Biochemist: The target is L-threonylcarbamoyladenylate synthase from unclassified Candidatus Gracilibacteria, possibly just one domain: MLYILPTDTCFGLACPISEPKSYEKIYQIKKRDKSKPLSILVPNFAWLEKNTDLTNDQINFLKNYEKPFTVLANCSYLKIWLNFVNEENNEEFFNRDIYEKFAFRVANNETQKKILKEVGPVFLTSANQSKESEIYSFDELKSKFGNLINEGKITFLGPKKDLTKTKPSEIFEFIDESLERNFLRK

The starting design is a 66-residue minibinder: SERLQGKRIKDMTPEEKEELIKDQEQELGIVFKQRGLKLDDPEDQEEIQRIKERFRKAARKYVEEN

Predicted structure:
């Protein structure tokens, strides 16, 4: 199942990490280059603490960070999981050469927390077509995805209202075990 | 469990690698749910065990290569 859901930036398009066919549909719908990885939305910071190489100090930094963020981290869980998904389907959905680290966002609204409780972590990207602007207006979302939603090919989650326009999330990784960061996007 | 937090696969002992695989196998419940397999249904047990075995095989191969 594909979901459209609110984020702390624009409307997002998501699917469970366990659904390789849904993952392919995201790239088809967005016309996205398959060499560009998707981010992963995880349920909470405890998930990052258990499954990534982020230190406790780095997790505490993120808990108190007031801007939308995407953090890059090593995640042995996801490397093993996606290798298993590839083996189960006899197809390379996930190439480790393009996912040396994973890009994580953490659920921070009730809509996100509710769906992740049901389906686990999800691949997440912005809902707009590649090379188009991010979508913050519910009317624009309906204009572009209304048919897919009405046909049951995408499930819209959350309130039917506009999001506050903001910059895209910051993208960074921590330097070693410190709180210093390398930014891919400020 | 806390011993594995923050470790990269390449830095794990063979025992830690097996512990990681065992811990992650417990997360296969989402796969079983999505395939309509029930842990307490005797009719589903053969397929559940087959999925677990394929998971272990794929995970061990991956961990050895990294």
């Amino acid at each position: 199942m594909l979901y459209i859901l609110p984020t702390d930036t624009c409307f997002g398009l998501a699917c469970p990490i366990s659904e390789p066919k849904s993952y392919e549909k995201i790239y088809q719908i967005k016309k996205r280059d398959k060499s560009k990885p998707l981010s992963i939305l995880v349920p909470n910071f405890a998930w990052l603490e258990k499954n990534t190489d982020l230190t406790n100090d780095q997790i505490n930094f993120l808990k108190n960070y007031e801007k939308p963020f995407t953090v890059l981290a090593n995640c042995s869980y996801l490397k093993i999981w996606l290798n298993f998904v590839n083996e189960e389907n006899n197809e390379e959905f996930f190439n480790r050469d393009i996912y040396e680290k994973f890009a994580f966002r953490v659920a921070n609204n009730e809509t996100q927390k509710k769906i992740l409780k049901e389906v686990g972590p999800v691949f997440l990207t912005s809902a707009n077509q590649s090379k188009e602007s991010e979508i913050y207006s519910f009317d624009e979302l309906k204009s572009k995805f209304g048919n897919l939603i009405n046909e049951g090919k995408i499930t819209f989650l959350g309130p039917k209202k506009d999001l506050t326009k903001t910059k895209p999330s910051e993208i960074f990784e921590f330097i070693d075990e410190s709180l210093e960061r390398n930014f891919l996007r400020k | 469990s806390e011993r594995l937090q923050g470790k990269r696969i390449k830095d794990m002992t063979p025992e830690e690698k097996e512990e990681l695989i065992k811990d992650q196998e417990q997360e296969l419940g989402i796969v079983f749910k999505q395939r309509g397999l029930k842990l307490d249904d005797p009719e589903d047990q053969e397929e559940i065990q087959r999925i677990k075995e394929r998971f272990r095989k794929a995970a061990r191969k991956y961990v050895e290569e990294n």

How does it sit?

Structural biologist: Two binder helices lie against the target helix bearing Tyr77, Ile80, Trp81 and Phe84. Nearby, binder Arg35 and Arg54 form salt bridges with target Glu88. All structures and outcomes here are computed, not measured.

Biochemist: Call the best design so far the template. Does swapping binder Gln24 to Tyr and Lys33 to Ala make it stick better?

Structural biologist: No, predicted binding worsens. In the first helix, Gln24 hydrogen-bonds to target Tyr77's backbone, and Lys33 grazes target Glu118. The mutant cannot be placed reliably, so contacts cannot explain the loss.

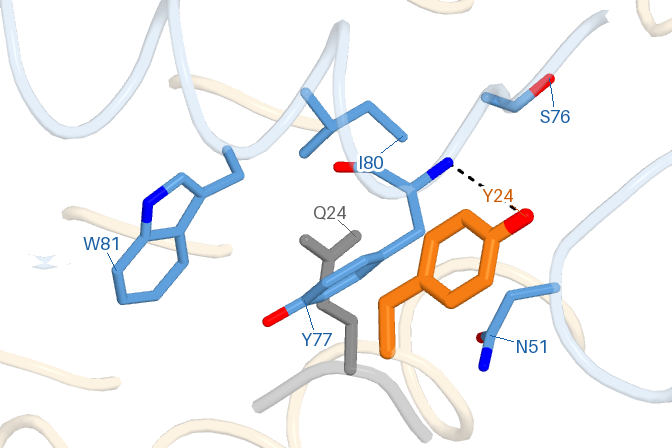
Gln24 to Tyr, with the old side chain gray, the new orange, and target residues including Tyr77 and Ile80 blue. Only one of the repeated predictions is pictured each time, with dashes for its possible hydrogen bonds; the text counts only contacts that most of the models share.

Biochemist: What would you expect from Gln5 to Lys with Tyr62 to Phe?

Structural biologist: Expect roughly unchanged binding. Loop residue 5 trades a faint contact with target Lys50 for hydrogen bonds to target Glu49, Leu54 and Asn56, without evident benefit. In the second helix, either ring at 62 meets target Lys79, Ile80 and Asn83.

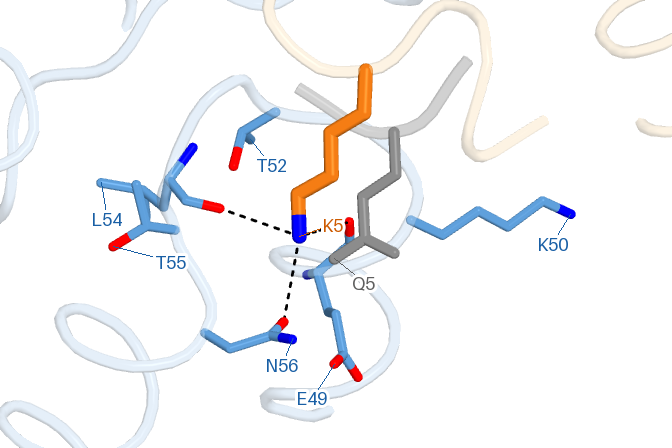
Gln5 to Lys, near target Glu49, Leu54 and Asn56.

Biochemist: Do Gln24 to Val and Arg54 to Lys improve recognition?

Structural biologist: Yes, predicted recognition improves, and this becomes the template. Val24 loses the hydrogen bond but touches target Trp81 as well as Tyr77 and Ile80. Lys54, in the second helix, loses the bridge to target Glu88 here. A compact nonpolar residue plausibly suits that aromatic patch, though neither swap is tested alone.

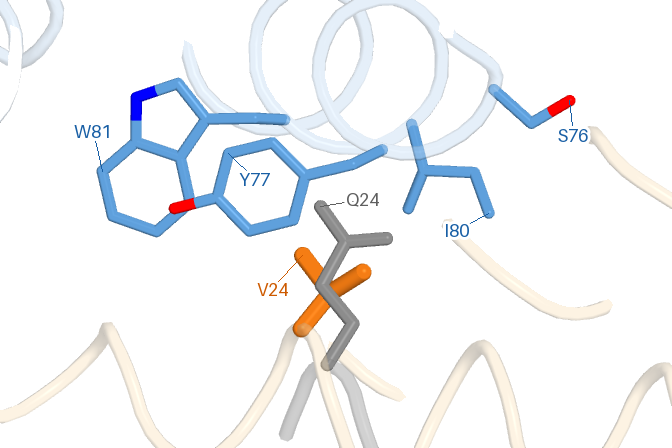
Gln24 to Val, beside target Tyr77, Ile80 and Trp81.

Biochemist: Does Leu20 to Ile with Gln34 to Tyr tighten binding?

Structural biologist: No, modelled binding stays roughly where it was. Ile20 keeps target Ile80 and adds Ser76, while Tyr34 keeps a hydrogen bond to target Glu19 but loses Ser18. The binder's loop gains backbone hydrogen bonds, so gains and losses may cancel.

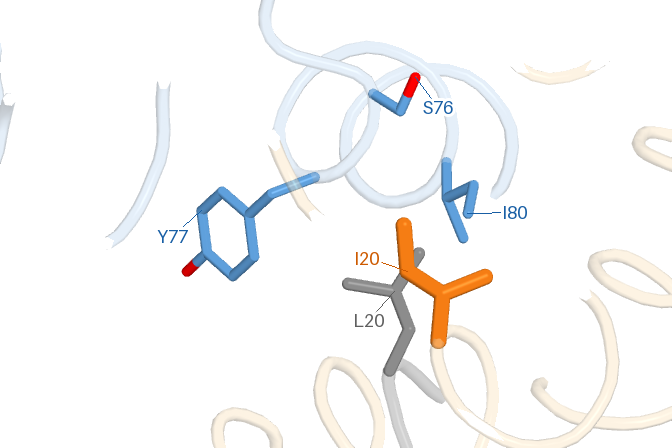
Leu20 to Ile, near target Ser76, Tyr77 and Ile80.

Biochemist: What should Leu28 to Val with Val63 to Phe do?

Structural biologist: Expect much weaker binding. Leu28, in the first helix, rests against target Trp81 and Phe84, whereas the shorter valine hardly reaches Trp81. Residue 63 meets target Ile80 either way, but binder Val24 loses it. Lost reach or added bulk could be responsible.

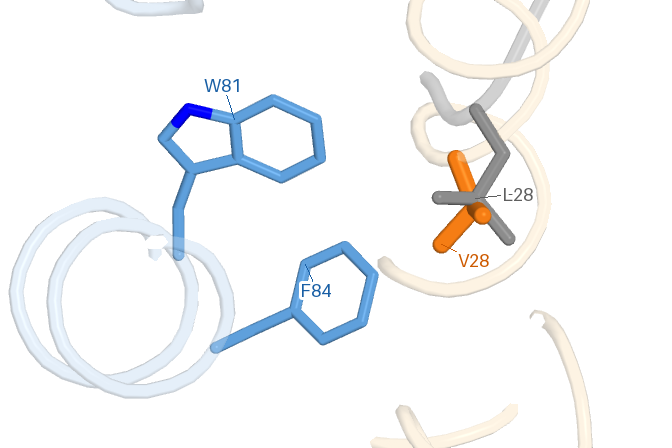
Leu28 to Val, beside target Trp81 and Phe84.

Biochemist: Is recognition better with Gln5 to Glu and Val24 to Tyr?

Structural biologist: No, it is predicted to worsen. Residue 5 loses its faint contacts, and Tyr24 exchanges target Trp81 for Ser76. The binder shifts, and its Leu20 leaves target Ile80, suggesting that the ring is too large for valine's place.

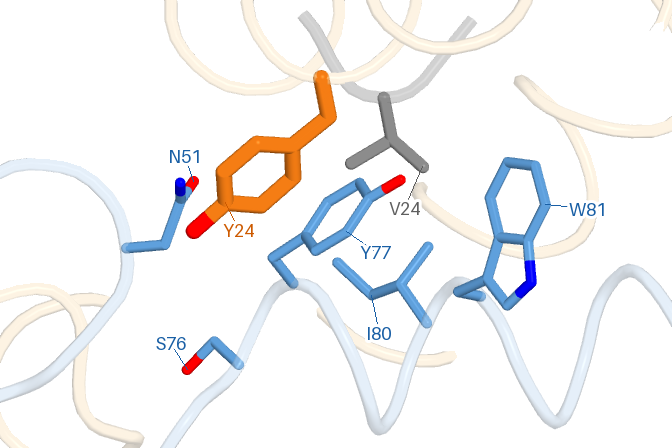
Val24 to Tyr, near target Ser76, Tyr77, Ile80 and Trp81.

Biochemist: Does Ile30 to Tyr make the binder stick better?

Structural biologist: Yes, predicted binding improves, giving a new template. From the first helix, isoleucine only brushes target Ser18, Val119 and Gly120, while tyrosine lies against target Glu118, Val119 and Gly120. The longer side chain probably fills a gap, outweighing binder Gln34's lost hydrogen bond to target Ser18.

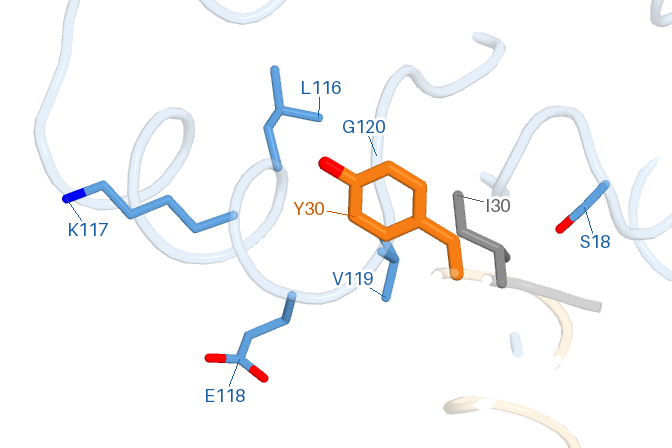
Ile30 to Tyr, beside target Glu118, Val119 and Gly120.

Biochemist: What would you expect from Val24 to Leu with Lys33 to Arg?

Structural biologist: Expect far weaker binding. Leu24 keeps target Tyr77 but loses Ile80 and Trp81, hinting that shape matters as well as hydrophobicity. Arg33 also replaces a salt bridge to target Glu118 with a hydrogen bond to its backbone, so either swap may contribute.

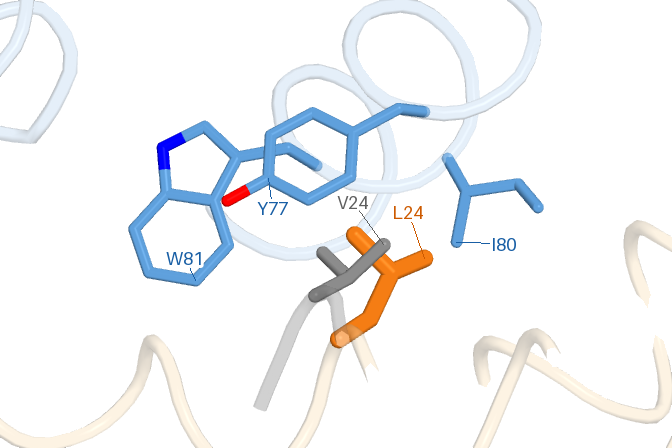
Val24 to Leu, near target Tyr77, Ile80 and Trp81.

Biochemist: Do Glu27 to Leu and Tyr62 to Phe improve recognition?

Structural biologist: Yes, predicted recognition improves greatly, and both swaps enter the template. Leu27, in the first helix, gives up a hydrogen bond to target Tyr77, stays against that ring and Trp81, and reaches target Ile17. Those nonpolar neighbors probably suit leucine better than a carboxylate, which is costly to bury. Phe62 keeps tyrosine's contacts and appeared earlier in a neutral mutant, though neither swap is isolated.

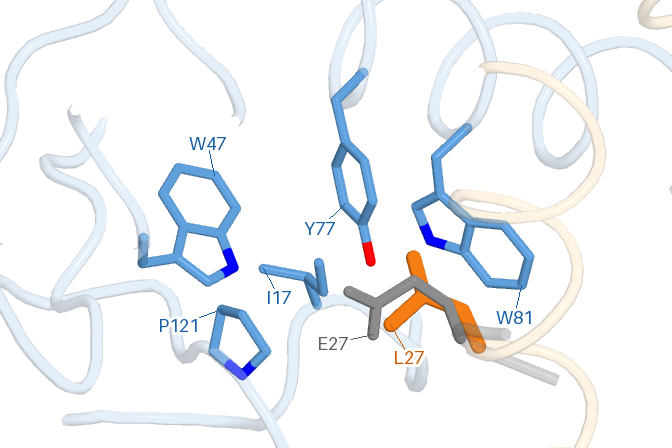
Glu27 to Leu, beside target Ile17, Tyr77 and Trp81.

Biochemist: Does Leu27 to Pro with Arg35 to Lys strengthen the hold?

Structural biologist: No, computed binding is far worse. Pro27 loses target Ile17, and proline, lacking a backbone amide hydrogen, may distort the helix. Lys35 also loses arginine's salt bridge to target Glu88.

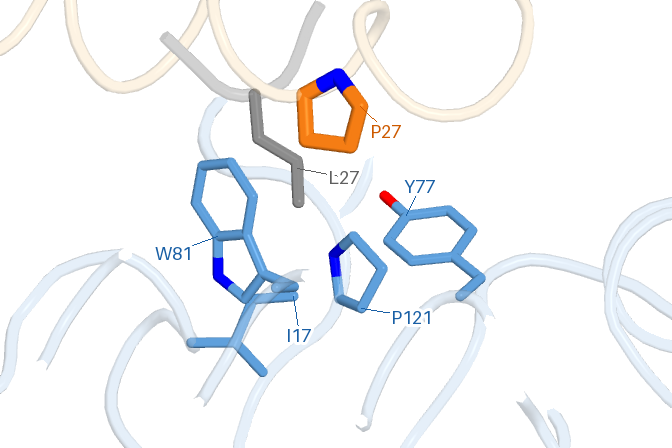
Leu27 to Pro, near target Ile17, Tyr77 and Trp81.

Biochemist: What would Glu2 to Asp with Leu27 to Val do?

Structural biologist: Expect about the same binding, so the template stays. Neither acid at loop position 2 holds on to the target. Val27 retains target Ile17, Tyr77 and Trp81 and adds Ser18, so a smaller aliphatic residue seems adequate.

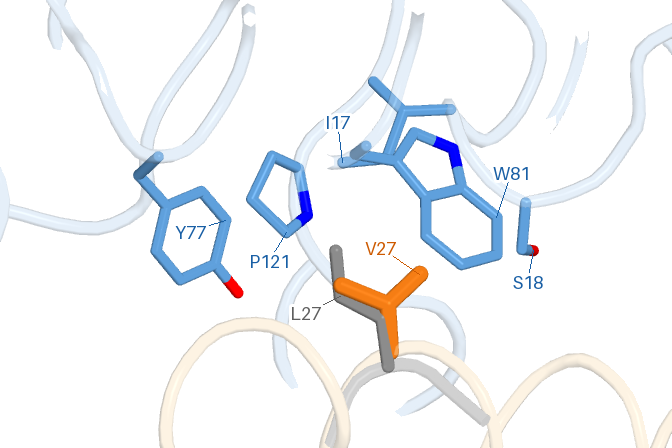
Leu27 to Val, beside target Ile17, Ser18, Tyr77 and Trp81.

Biochemist: Do Glu2 to Tyr and Phe55 to Arg confer better recognition?

Structural biologist: No, modelled recognition worsens sharply. Residue 2 still has no lasting contact. Phe55, in the second helix, covers target Ile80, Trp81 and Phe84, while arginine keeps only Phe84. A charge is probably a poor match for this greasy surface.

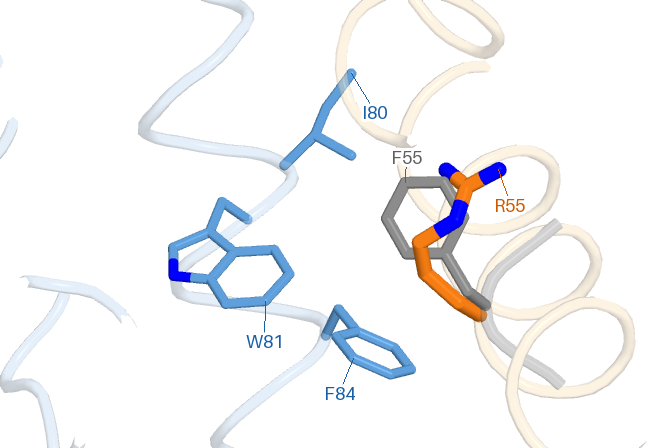
Phe55 to Arg, near target Ile80, Trp81 and Phe84.

Biochemist: Does the binder stick better with Ser1 to Tyr and Phe55 to Leu?

Structural biologist: No, predicted binding weakens. Residue 1 loses a glancing contact with target Lys50. Leu55 keeps target Trp81 and Phe84 but misses Ile80, so leucine seems only a partial substitute for the ring.

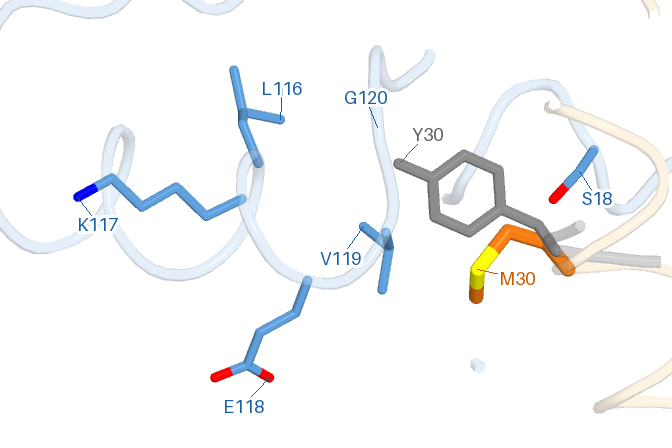
Tyr30 to Met, beside target Val119 and Gly120.

Biochemist: Before that mutant in the series comes Leu20 to Tyr with Tyr30 to Met. What would you expect there?

Structural biologist: Expect much weaker binding. Tyr20 keeps target Tyr77 and Ile80, adding Ser76 and a hydrogen bond to Tyr77's backbone. Met30 keeps target Val119 but loses Gly120, including the backbone hydrogen bond that Tyr30 makes in this template. That loss, or crowding at 20, could explain the drop.

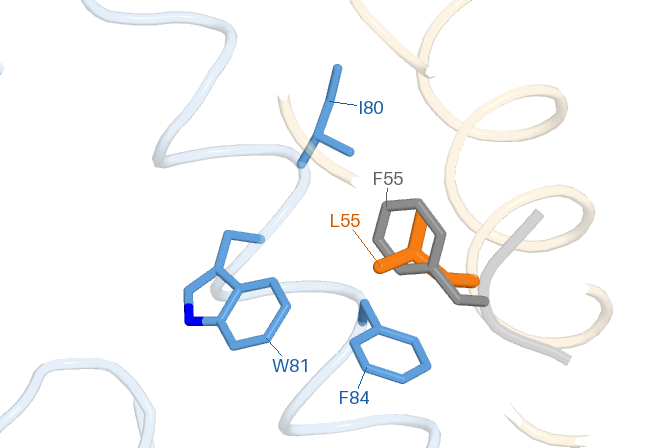
Phe55 to Leu, near target Ile80, Trp81 and Phe84.

Biochemist: Do Glu2 to His and Phe55 to Ser improve recognition?

Structural biologist: No, predicted recognition is far worse. Residue 2 again makes no stable contact. Ser55 retains only target Phe84, and is probably too small and polar to cover Ile80 and Trp81.

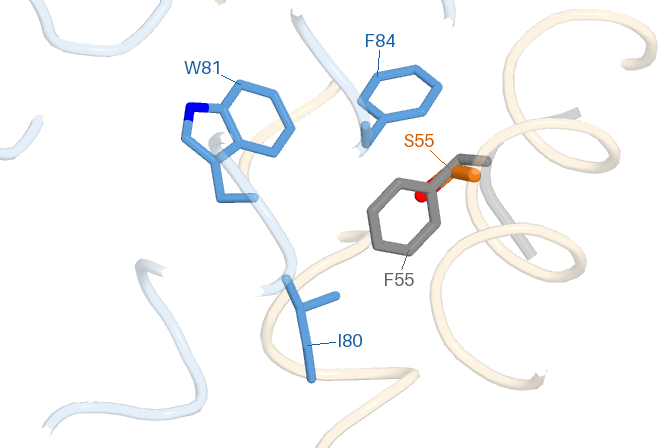
Phe55 to Ser, beside target Ile80, Trp81 and Phe84.

Biochemist: Which design comes out best overall?

Structural biologist: The template carrying Gln24 to Val, Glu27 to Leu, Ile30 to Tyr, Arg54 to Lys and Tyr62 to Phe. Its interface is confidently modelled, and it is predicted to bind far better than the start: SERLQGKRIKDMTPEEKEELIKDVEQLLGYVFKQRGLKLDDPEDQEEIQRIKEKFRKAARKFVEEN

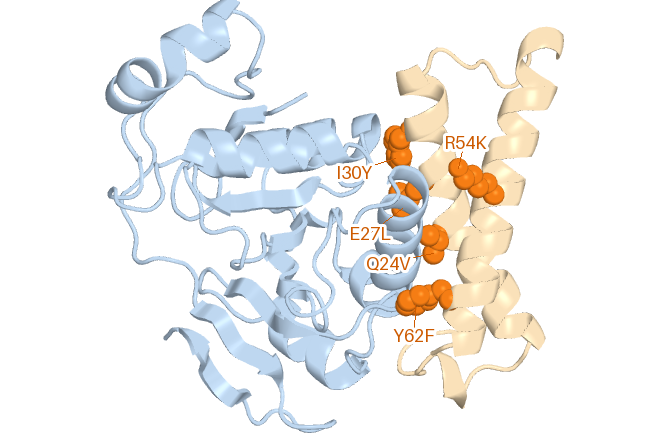
The final complex, with the target pale blue, the binder pale orange, and side chains that differ from the start as orange spheres.

Biochemist: So what does this target want from a binder?

Structural biologist: The predictions favor well-fitted nonpolar cover over target Tyr77, Ile80, Trp81 and Phe84. On the binder, that means compact valine at 24, leucine or valine at 27, leucine at 28 and phenylalanine at 55, with Leu20, Phe62 and Val63 around target Ile80. Tyrosine at 30 extends the interface to target Val119 and Gly120, and binder Arg35 and Lys54 both pair with target Glu88 in the final model.

They disfavor larger residues at 24, proline or an acid at 27, shortening 28, and losing the ring at 55, although these lessons come from paired swaps. Extra hydrogen bonds from the binder's N-terminal loop bring no clear predicted gain.